# Nanobody variants against a TetR family regulator

A tryptophan on a helix lined with aspartates marks this site on a TetR family transcriptional regulator from Micromonosporaceae.

Target sequence: MTKLGDLIRALADADWDHVDALVDELDRANWEDGLQVVGAAFAVAVNRRFGPGTTPADVARYVSSARANYHDGSALPALEMEGLIRAAIGEPELADNIPPAVALGVEVFILGQLLQDAHLMPEQLDEFIAEAERTAAEYR

Starting nanobody: QLQLVESGGGLVQAGGSMRLSCAASRNIFFYRIGWHRQAPGKQRELVAKITLFNTNYADSVKGRFTISRDNTKNTVYLQMNSLKVEDTAVYYCAAKAFEEEGDYWGQGTQVTVSS

All structures and shifts in binding described here are computed, and none is measured. Numbering runs sequentially along each chain and follows no antibody scheme. Each step mutates the working design, the best binder so far, and is compared with it.

## F to L at position 98, E to L at position 99

Q: In CDR3, F98 contacts target V23, W31, L104 and G105, while E99 meets target W31 and L35 and hydrogen-bonds through its backbone to D27. What if both become leucine?

A: The pair is predicted to strengthen binding greatly and is carried forward. L98 touches target V23, D27 and L104, while L99 keeps the old contacts and adds P100 and L104. Leucine probably suits this nonpolar patch better than glutamate, though neither mutation is tested alone.

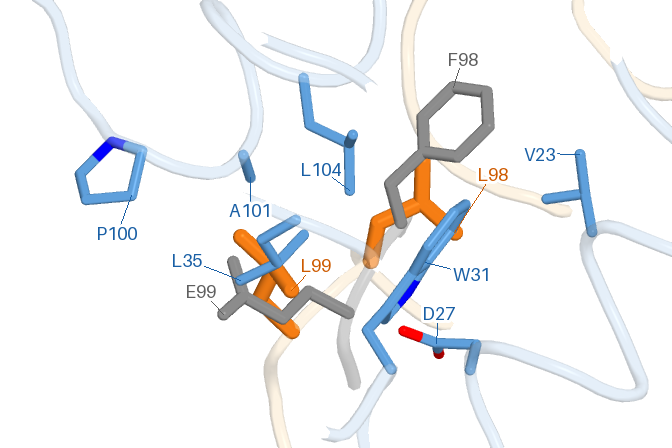
F to L at position 98 and E to L at position 99 (old side chains gray, new orange), with target W31, L35 and L104 in blue. Here and below, any dashes link polar atoms that lie close in one sampled model; only those that persist from model to model count as bonds in the text.

## Y to D at position 31

Q: Binder Y31, in CDR1, has no lasting contact with the target. Does aspartate make a difference?

A: It is predicted to strengthen binding and joins the working design. D31 also lacks a steady partner. Nearby, binder F30 gains target L76 and binder R32 trades target D20 for D27, but the contacts offer no clear explanation.

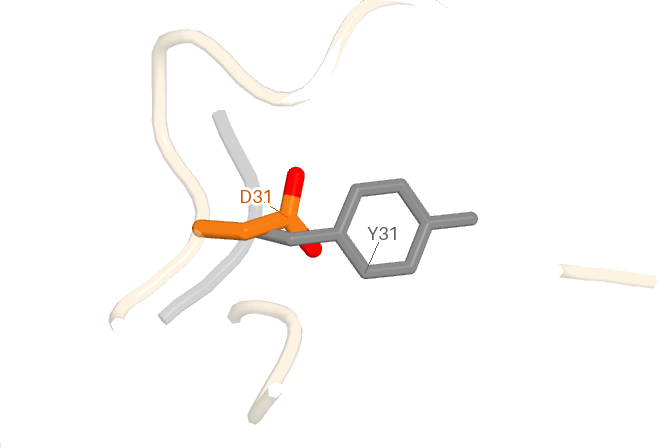
Y to D at position 31, with no target residue close enough to draw.

## N to K at position 54, A to Y at position 97

Q: N54 in CDR2 rests on target W16 and hydrogen-bonds to D17, while A97 in CDR3 grazes target D27. How do lysine and tyrosine fare?

A: They are predicted to weaken binding sharply and are dropped. K54 forms a salt bridge with target D17 but leaves W16, Y97 meets target A101, and binder N56 loses its hydrogen bond. Added bulk may outweigh the favorable charge.

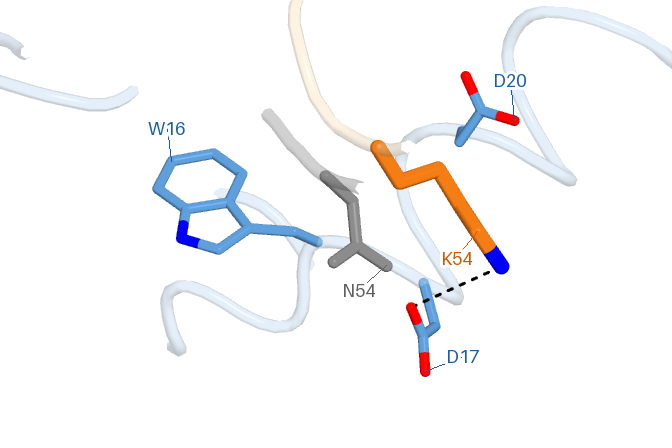
N to K at position 54, beside target W16, D17 and D20.

## L to E at position 99, E to D at position 100

Q: Binder L99 lies against target W31, L35, P100, A101 and L104, and binder E100 only brushes target D27. What if both positions are acidic?

A: Binding is predicted to weaken greatly, so the working design stands. No reliable pose emerges. A charge in the nonpolar patch is the likely cost, although D100 may contribute.

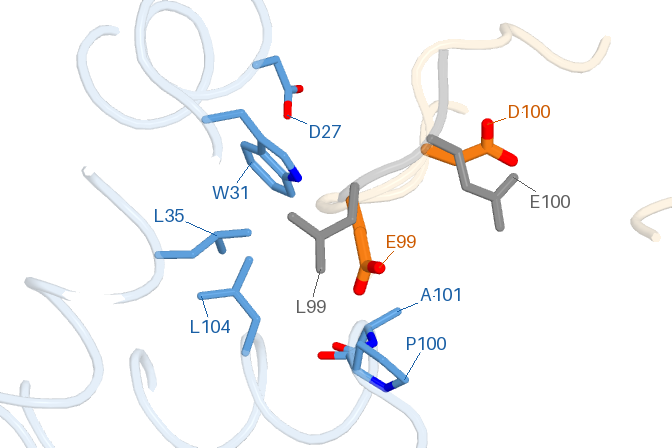
L to E at position 99 and E to D at position 100, near target D27, W31 and L104.

## N to D at position 54, N to Q at position 56

Q: Both CDR2 asparagines hydrogen-bond to target D17, and N54 also touches target W16. Can close chemical relatives stand in?

A: These mutations are predicted to weaken binding and are left behind. D54 sits near the like charge of target D20, and Q56 has no steady partner. Repulsion and lost hydrogen bonds are plausible causes.

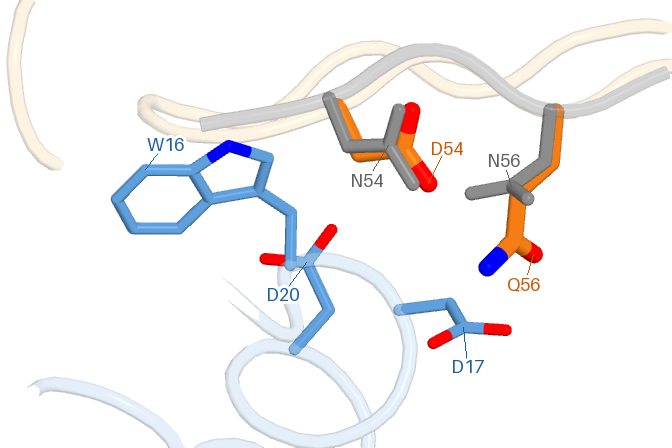
N to D at position 54 and N to Q at position 56, facing target W16, D17 and D20.

## L to I at position 98

Q: Binder L98 now leans on target L104. What does its isomer do?

A: Isoleucine is predicted to weaken binding, so leucine stays. I98 reaches target W31 and A101 as well as L104, showing that extra contacts need not help. Branching next to the backbone may fit this loop less comfortably.

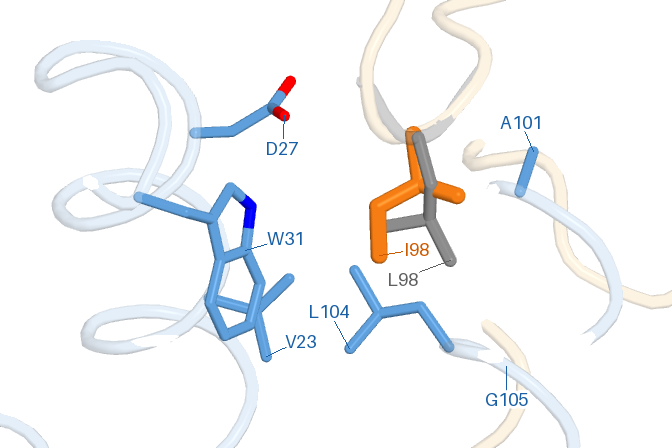
L to I at position 98, among target W31, A101 and L104.

## F to S at position 29

Q: F29 in CDR1 covers target Y70, A75 and L76. What happens with a small polar side chain?

A: Predicted binding is about the same, and the mutation is not kept. S29 only skims target A75 and L76, which suggests that the ring contributes little.

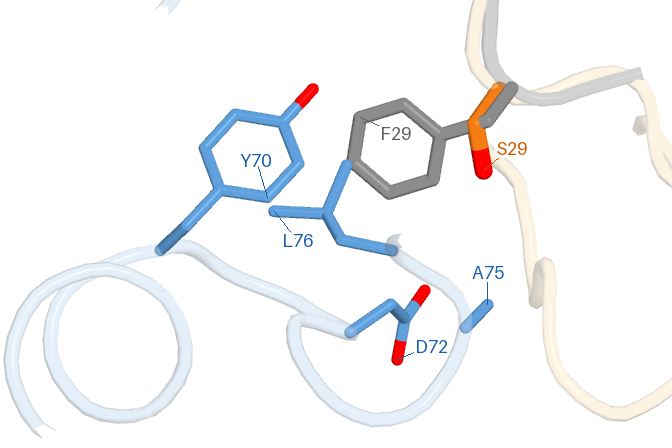
F to S at position 29, near target Y70, A75 and L76.

## R to A at position 32, L to G at position 52

Q: R32 in CDR1 forms salt bridges with target D24 and D27. L52 in CDR2 contacts target Y70 and F109, with a backbone hydrogen bond to Y70. What if both are trimmed?

A: This step is predicted to weaken binding severely and is discarded. The model cannot place the binder with confidence. Lost packing, a looser CDR2 backbone or lost charge pairing could each be responsible.

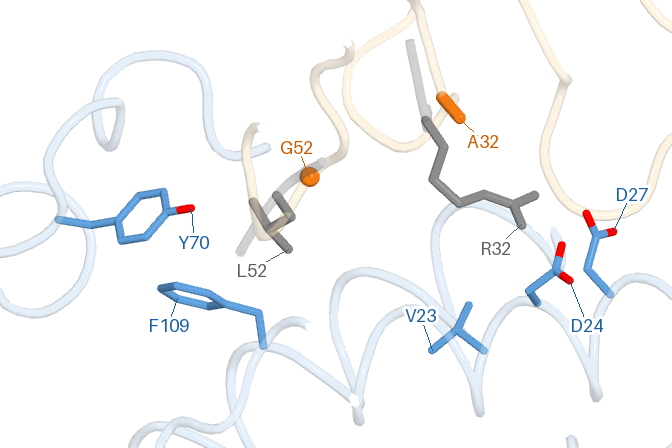
R to A at position 32 and L to G at position 52, with target D24, D27, Y70 and F109.

## F to Y at position 30, A to M at position 97

Q: F30 in CDR1 nestles among target L76, P77, G105 and V106, while binder A97 hardly reaches target D27. How do larger side chains fare?

A: Together they are predicted to weaken binding greatly, and neither is kept. Y30 exchanges target L76 for V102, M97 stays marginal, and binder L52 loses its packing against target Y70 and F109. The added hydroxyl may fit poorly in the nonpolar pocket, though methionine could share the blame.

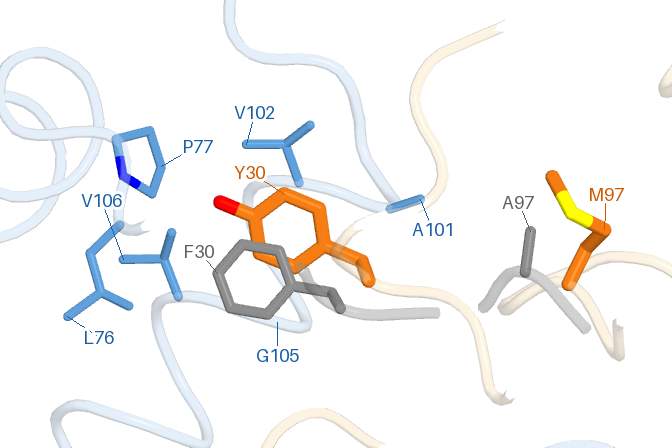
F to Y at position 30 and A to M at position 97, with target P77, V102 and V106.

## R to Y at position 32, N to R at position 54

Q: Binder R32 pairs with target D24 and D27, and binder N54 with target W16 and D17. What do tyrosine and arginine do in their places?

A: Binding is predicted to weaken sharply, leaving the working design as it is. There is no trustworthy pose to inspect, but crowding at position 54 would be consistent with the lysine variant.

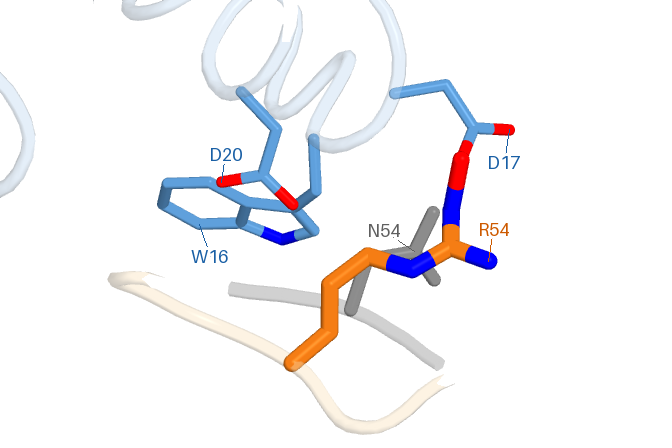
N to R at position 54, beside target W16, D17 and D20.

## K to R at position 49, L to Y at position 52

Q: In CDR2, K49 forms a salt bridge with target D24, and L52 touches target Y70 and F109. What follows from enlarging both?

A: Predicted binding holds roughly level, and the pair is not adopted. R49 preserves the salt bridge. Y52 retains target F109 and the backbone bond to Y70, adding a hydrogen bond to the backbone of G105. Both appear to be adequate substitutes.

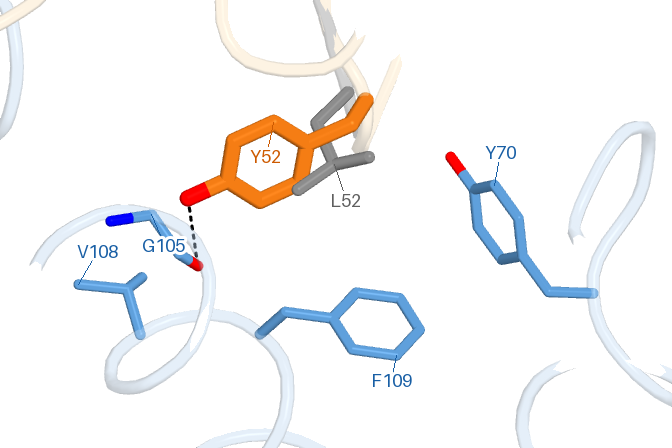
L to Y at position 52, with target Y70, G105 and F109.

## F to N at position 53, N to H at position 54

Q: F53 in CDR2 sits among target L11, W16, V19 and V108, while binder N54 contacts target W16 and D17. What do asparagine and histidine bring?

A: They are predicted to weaken binding greatly and are set aside. H54 keeps the old contacts, but N53 turns to target Y70 and H71, and binder L52 loses its backbone bond. Vacating the hydrophobic pocket is the likely cost.

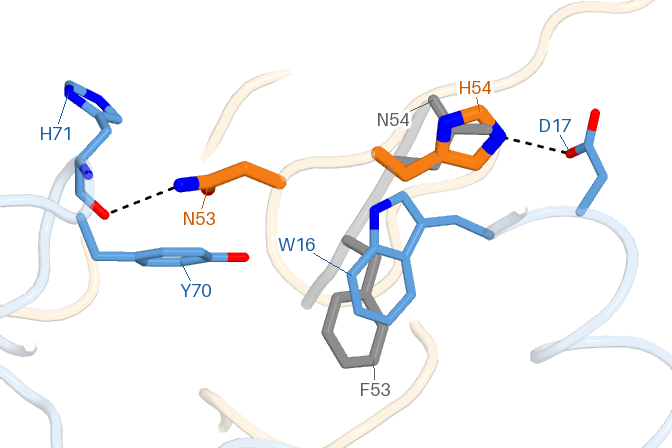
F to N at position 53 and N to H at position 54, with the old binder overlaid on the new pose near target W16, D17, Y70 and H71.

## L to I at position 52, A to S at position 97

Q: Binder L52 meets target Y70 and F109, and binder A97 grazes target D27. Do these modest mutations matter?

A: Binding is predicted to stay much the same, so neither is retained. I52 keeps the backbone bond and target F109, while S97 remains peripheral. Position 52 seems to accept several large side chains.

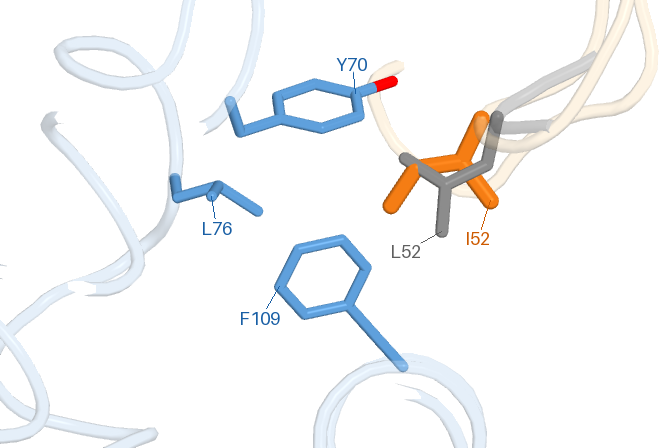
L to I at position 52, near target Y70, L76 and F109.

## F to I at position 29, N to G at position 54

Q: Binder F29 touches target Y70, A75 and L76, and binder N54 touches target W16 and D17. What if both shrink?

A: The combination is predicted to strengthen binding and becomes the working design. I29 keeps only target A75 and G54 has no steady contact, while binder K49 and F53 gain target D20. Glycine may let CDR2 settle more favorably, but neither mutation can take sole credit.

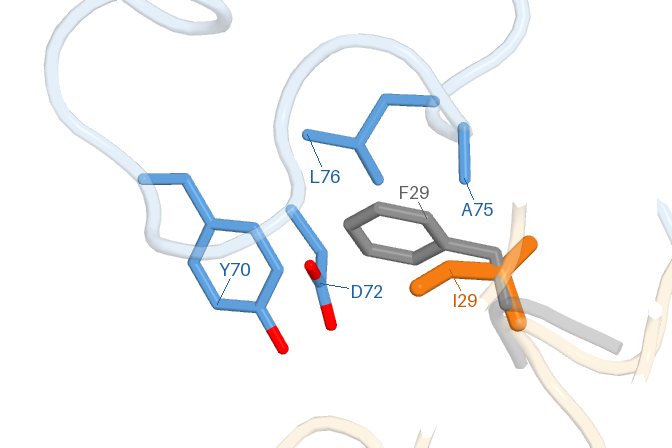
F to I at position 29, near target Y70, A75 and L76.

## R to S at position 32

Q: Binder R32 now lies against target D24 in a salt bridge. What does serine change?

A: Predicted binding barely moves, and arginine stays. S32 has no lasting contact, so the salt bridge looks dispensable here. The earlier losses involving position 32 may therefore owe more to the accompanying mutations.

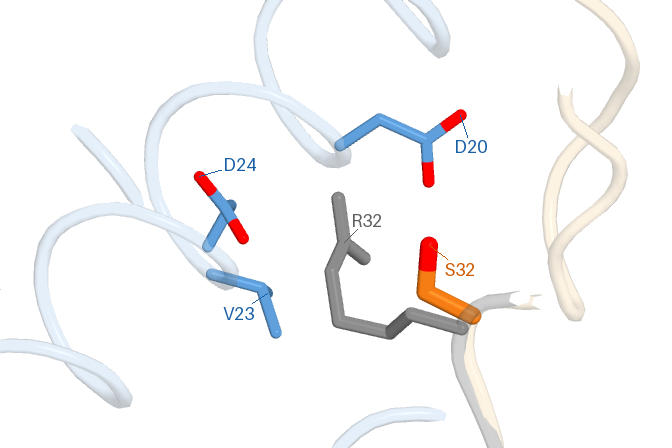
R to S at position 32, facing target D20, V23 and D24.

## F to G at position 30, L to H at position 99

Q: Binder F30 contacts target L76, P77, V102, G105 and V106, and binder L99 contacts target W31, L35, P100 and L104. How do glycine and histidine compare?

A: They are predicted to weaken binding severely and are rejected. The pose shifts, G30 scarcely reaches the target, and H99 gains target N30 but loses P100 and L104. Reduced hydrophobic packing at either position could explain it.

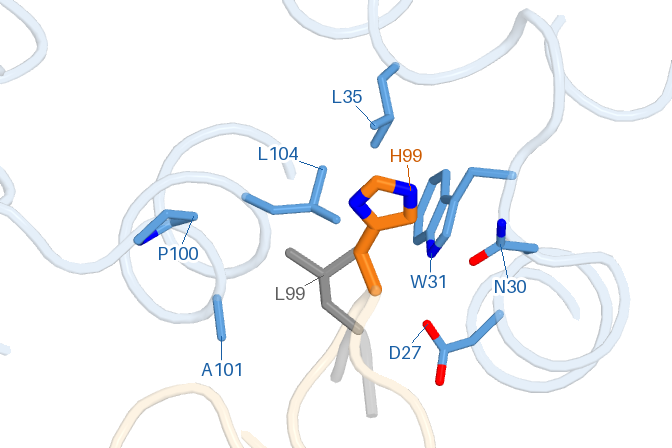
L to H at position 99, among target N30, W31, L35 and L104.

## F to I at position 53

Q: Binder F53 now touches target W16, V19, D20 and V108. Can another nonpolar residue serve?

A: This mutation alone is predicted to weaken binding greatly, so phenylalanine remains. I53 reaches only target W16. The pocket probably needs the ring's size and shape as well as its hydrophobicity.

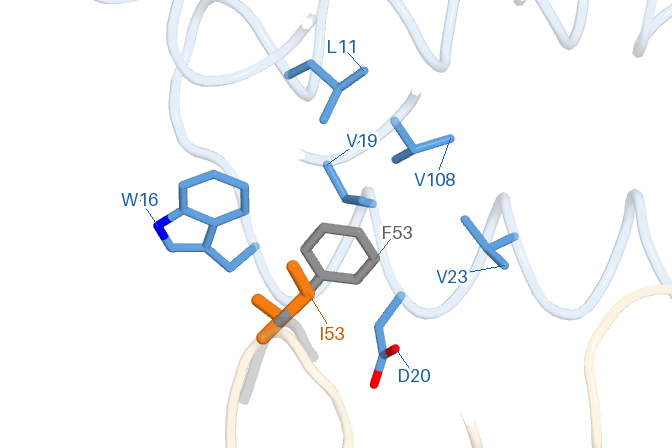
F to I at position 53, with target W16, V19 and V108.

## K to V at position 49, T to A at position 51

Q: Both CDR2 residues engage target D20, K49 by a salt bridge and T51 by a hydrogen bond. What if they become nonpolar?

A: Binding is predicted to be essentially unchanged, and the working design stands. Both new residues only brush target D20. Binder F53 gains target L11 and F109, which may offset the lost polar contacts.

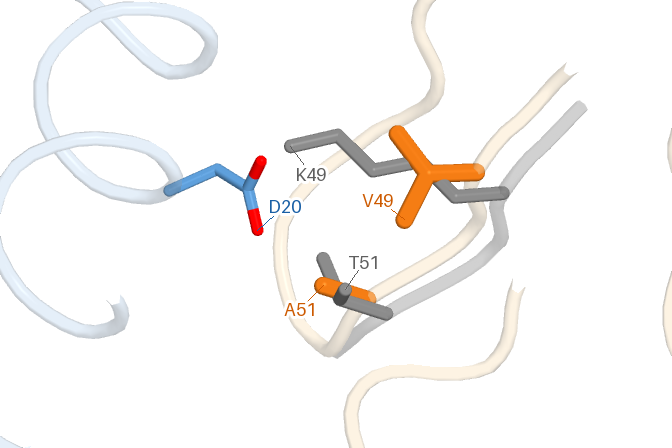
K to V at position 49 and T to A at position 51, beside target D20.

## The final design and what the target favors

The best design of the series carries I29, D31, G54, L98 and L99, and is predicted to bind far more strongly than the start, with a confidently modelled interface.

Final sequence: QLQLVESGGGLVQAGGSMRLSCAASRNIIFDRIGWHRQAPGKQRELVAKITLFGTNYADSVKGRFTISRDNTKNTVYLQMNSLKVEDTAVYYCAAKALLEEGDYWGQGTQVTVSS

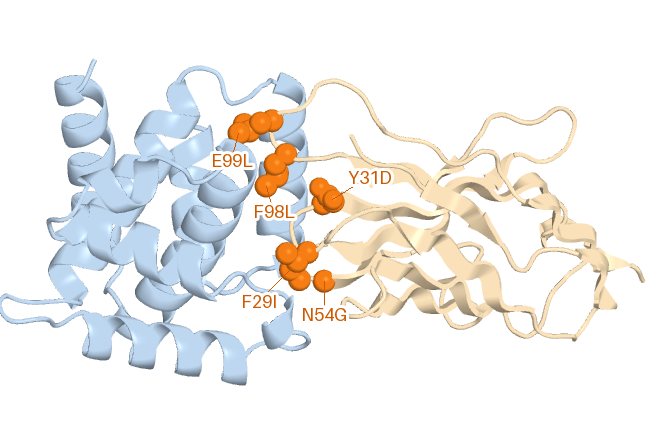
The whole final complex, with the target pale blue, the binder pale orange and side chains that differ from the start as orange spheres.

The predictions favor well-fitted hydrophobic side chains on all three loops. The clearest cases are phenylalanine at 53 against target W16, V19 and V108, and leucine over isoleucine at 98. Paired mutations also point to phenylalanine at 30 near target P77 and V106, and leucine at 99 near target W31 and L104. Position 52 accepts leucine, isoleucine or tyrosine, each with a backbone bond to target Y70.

Around this core, the predictions favor aspartate at 31, and glycine at 54 together with isoleucine at 29, while the polar contacts at 32, 49 and 51 appear replaceable. They argue against removing the rings at 30 or 53, placing polar side chains at 99, and adding bulk or charge at 54.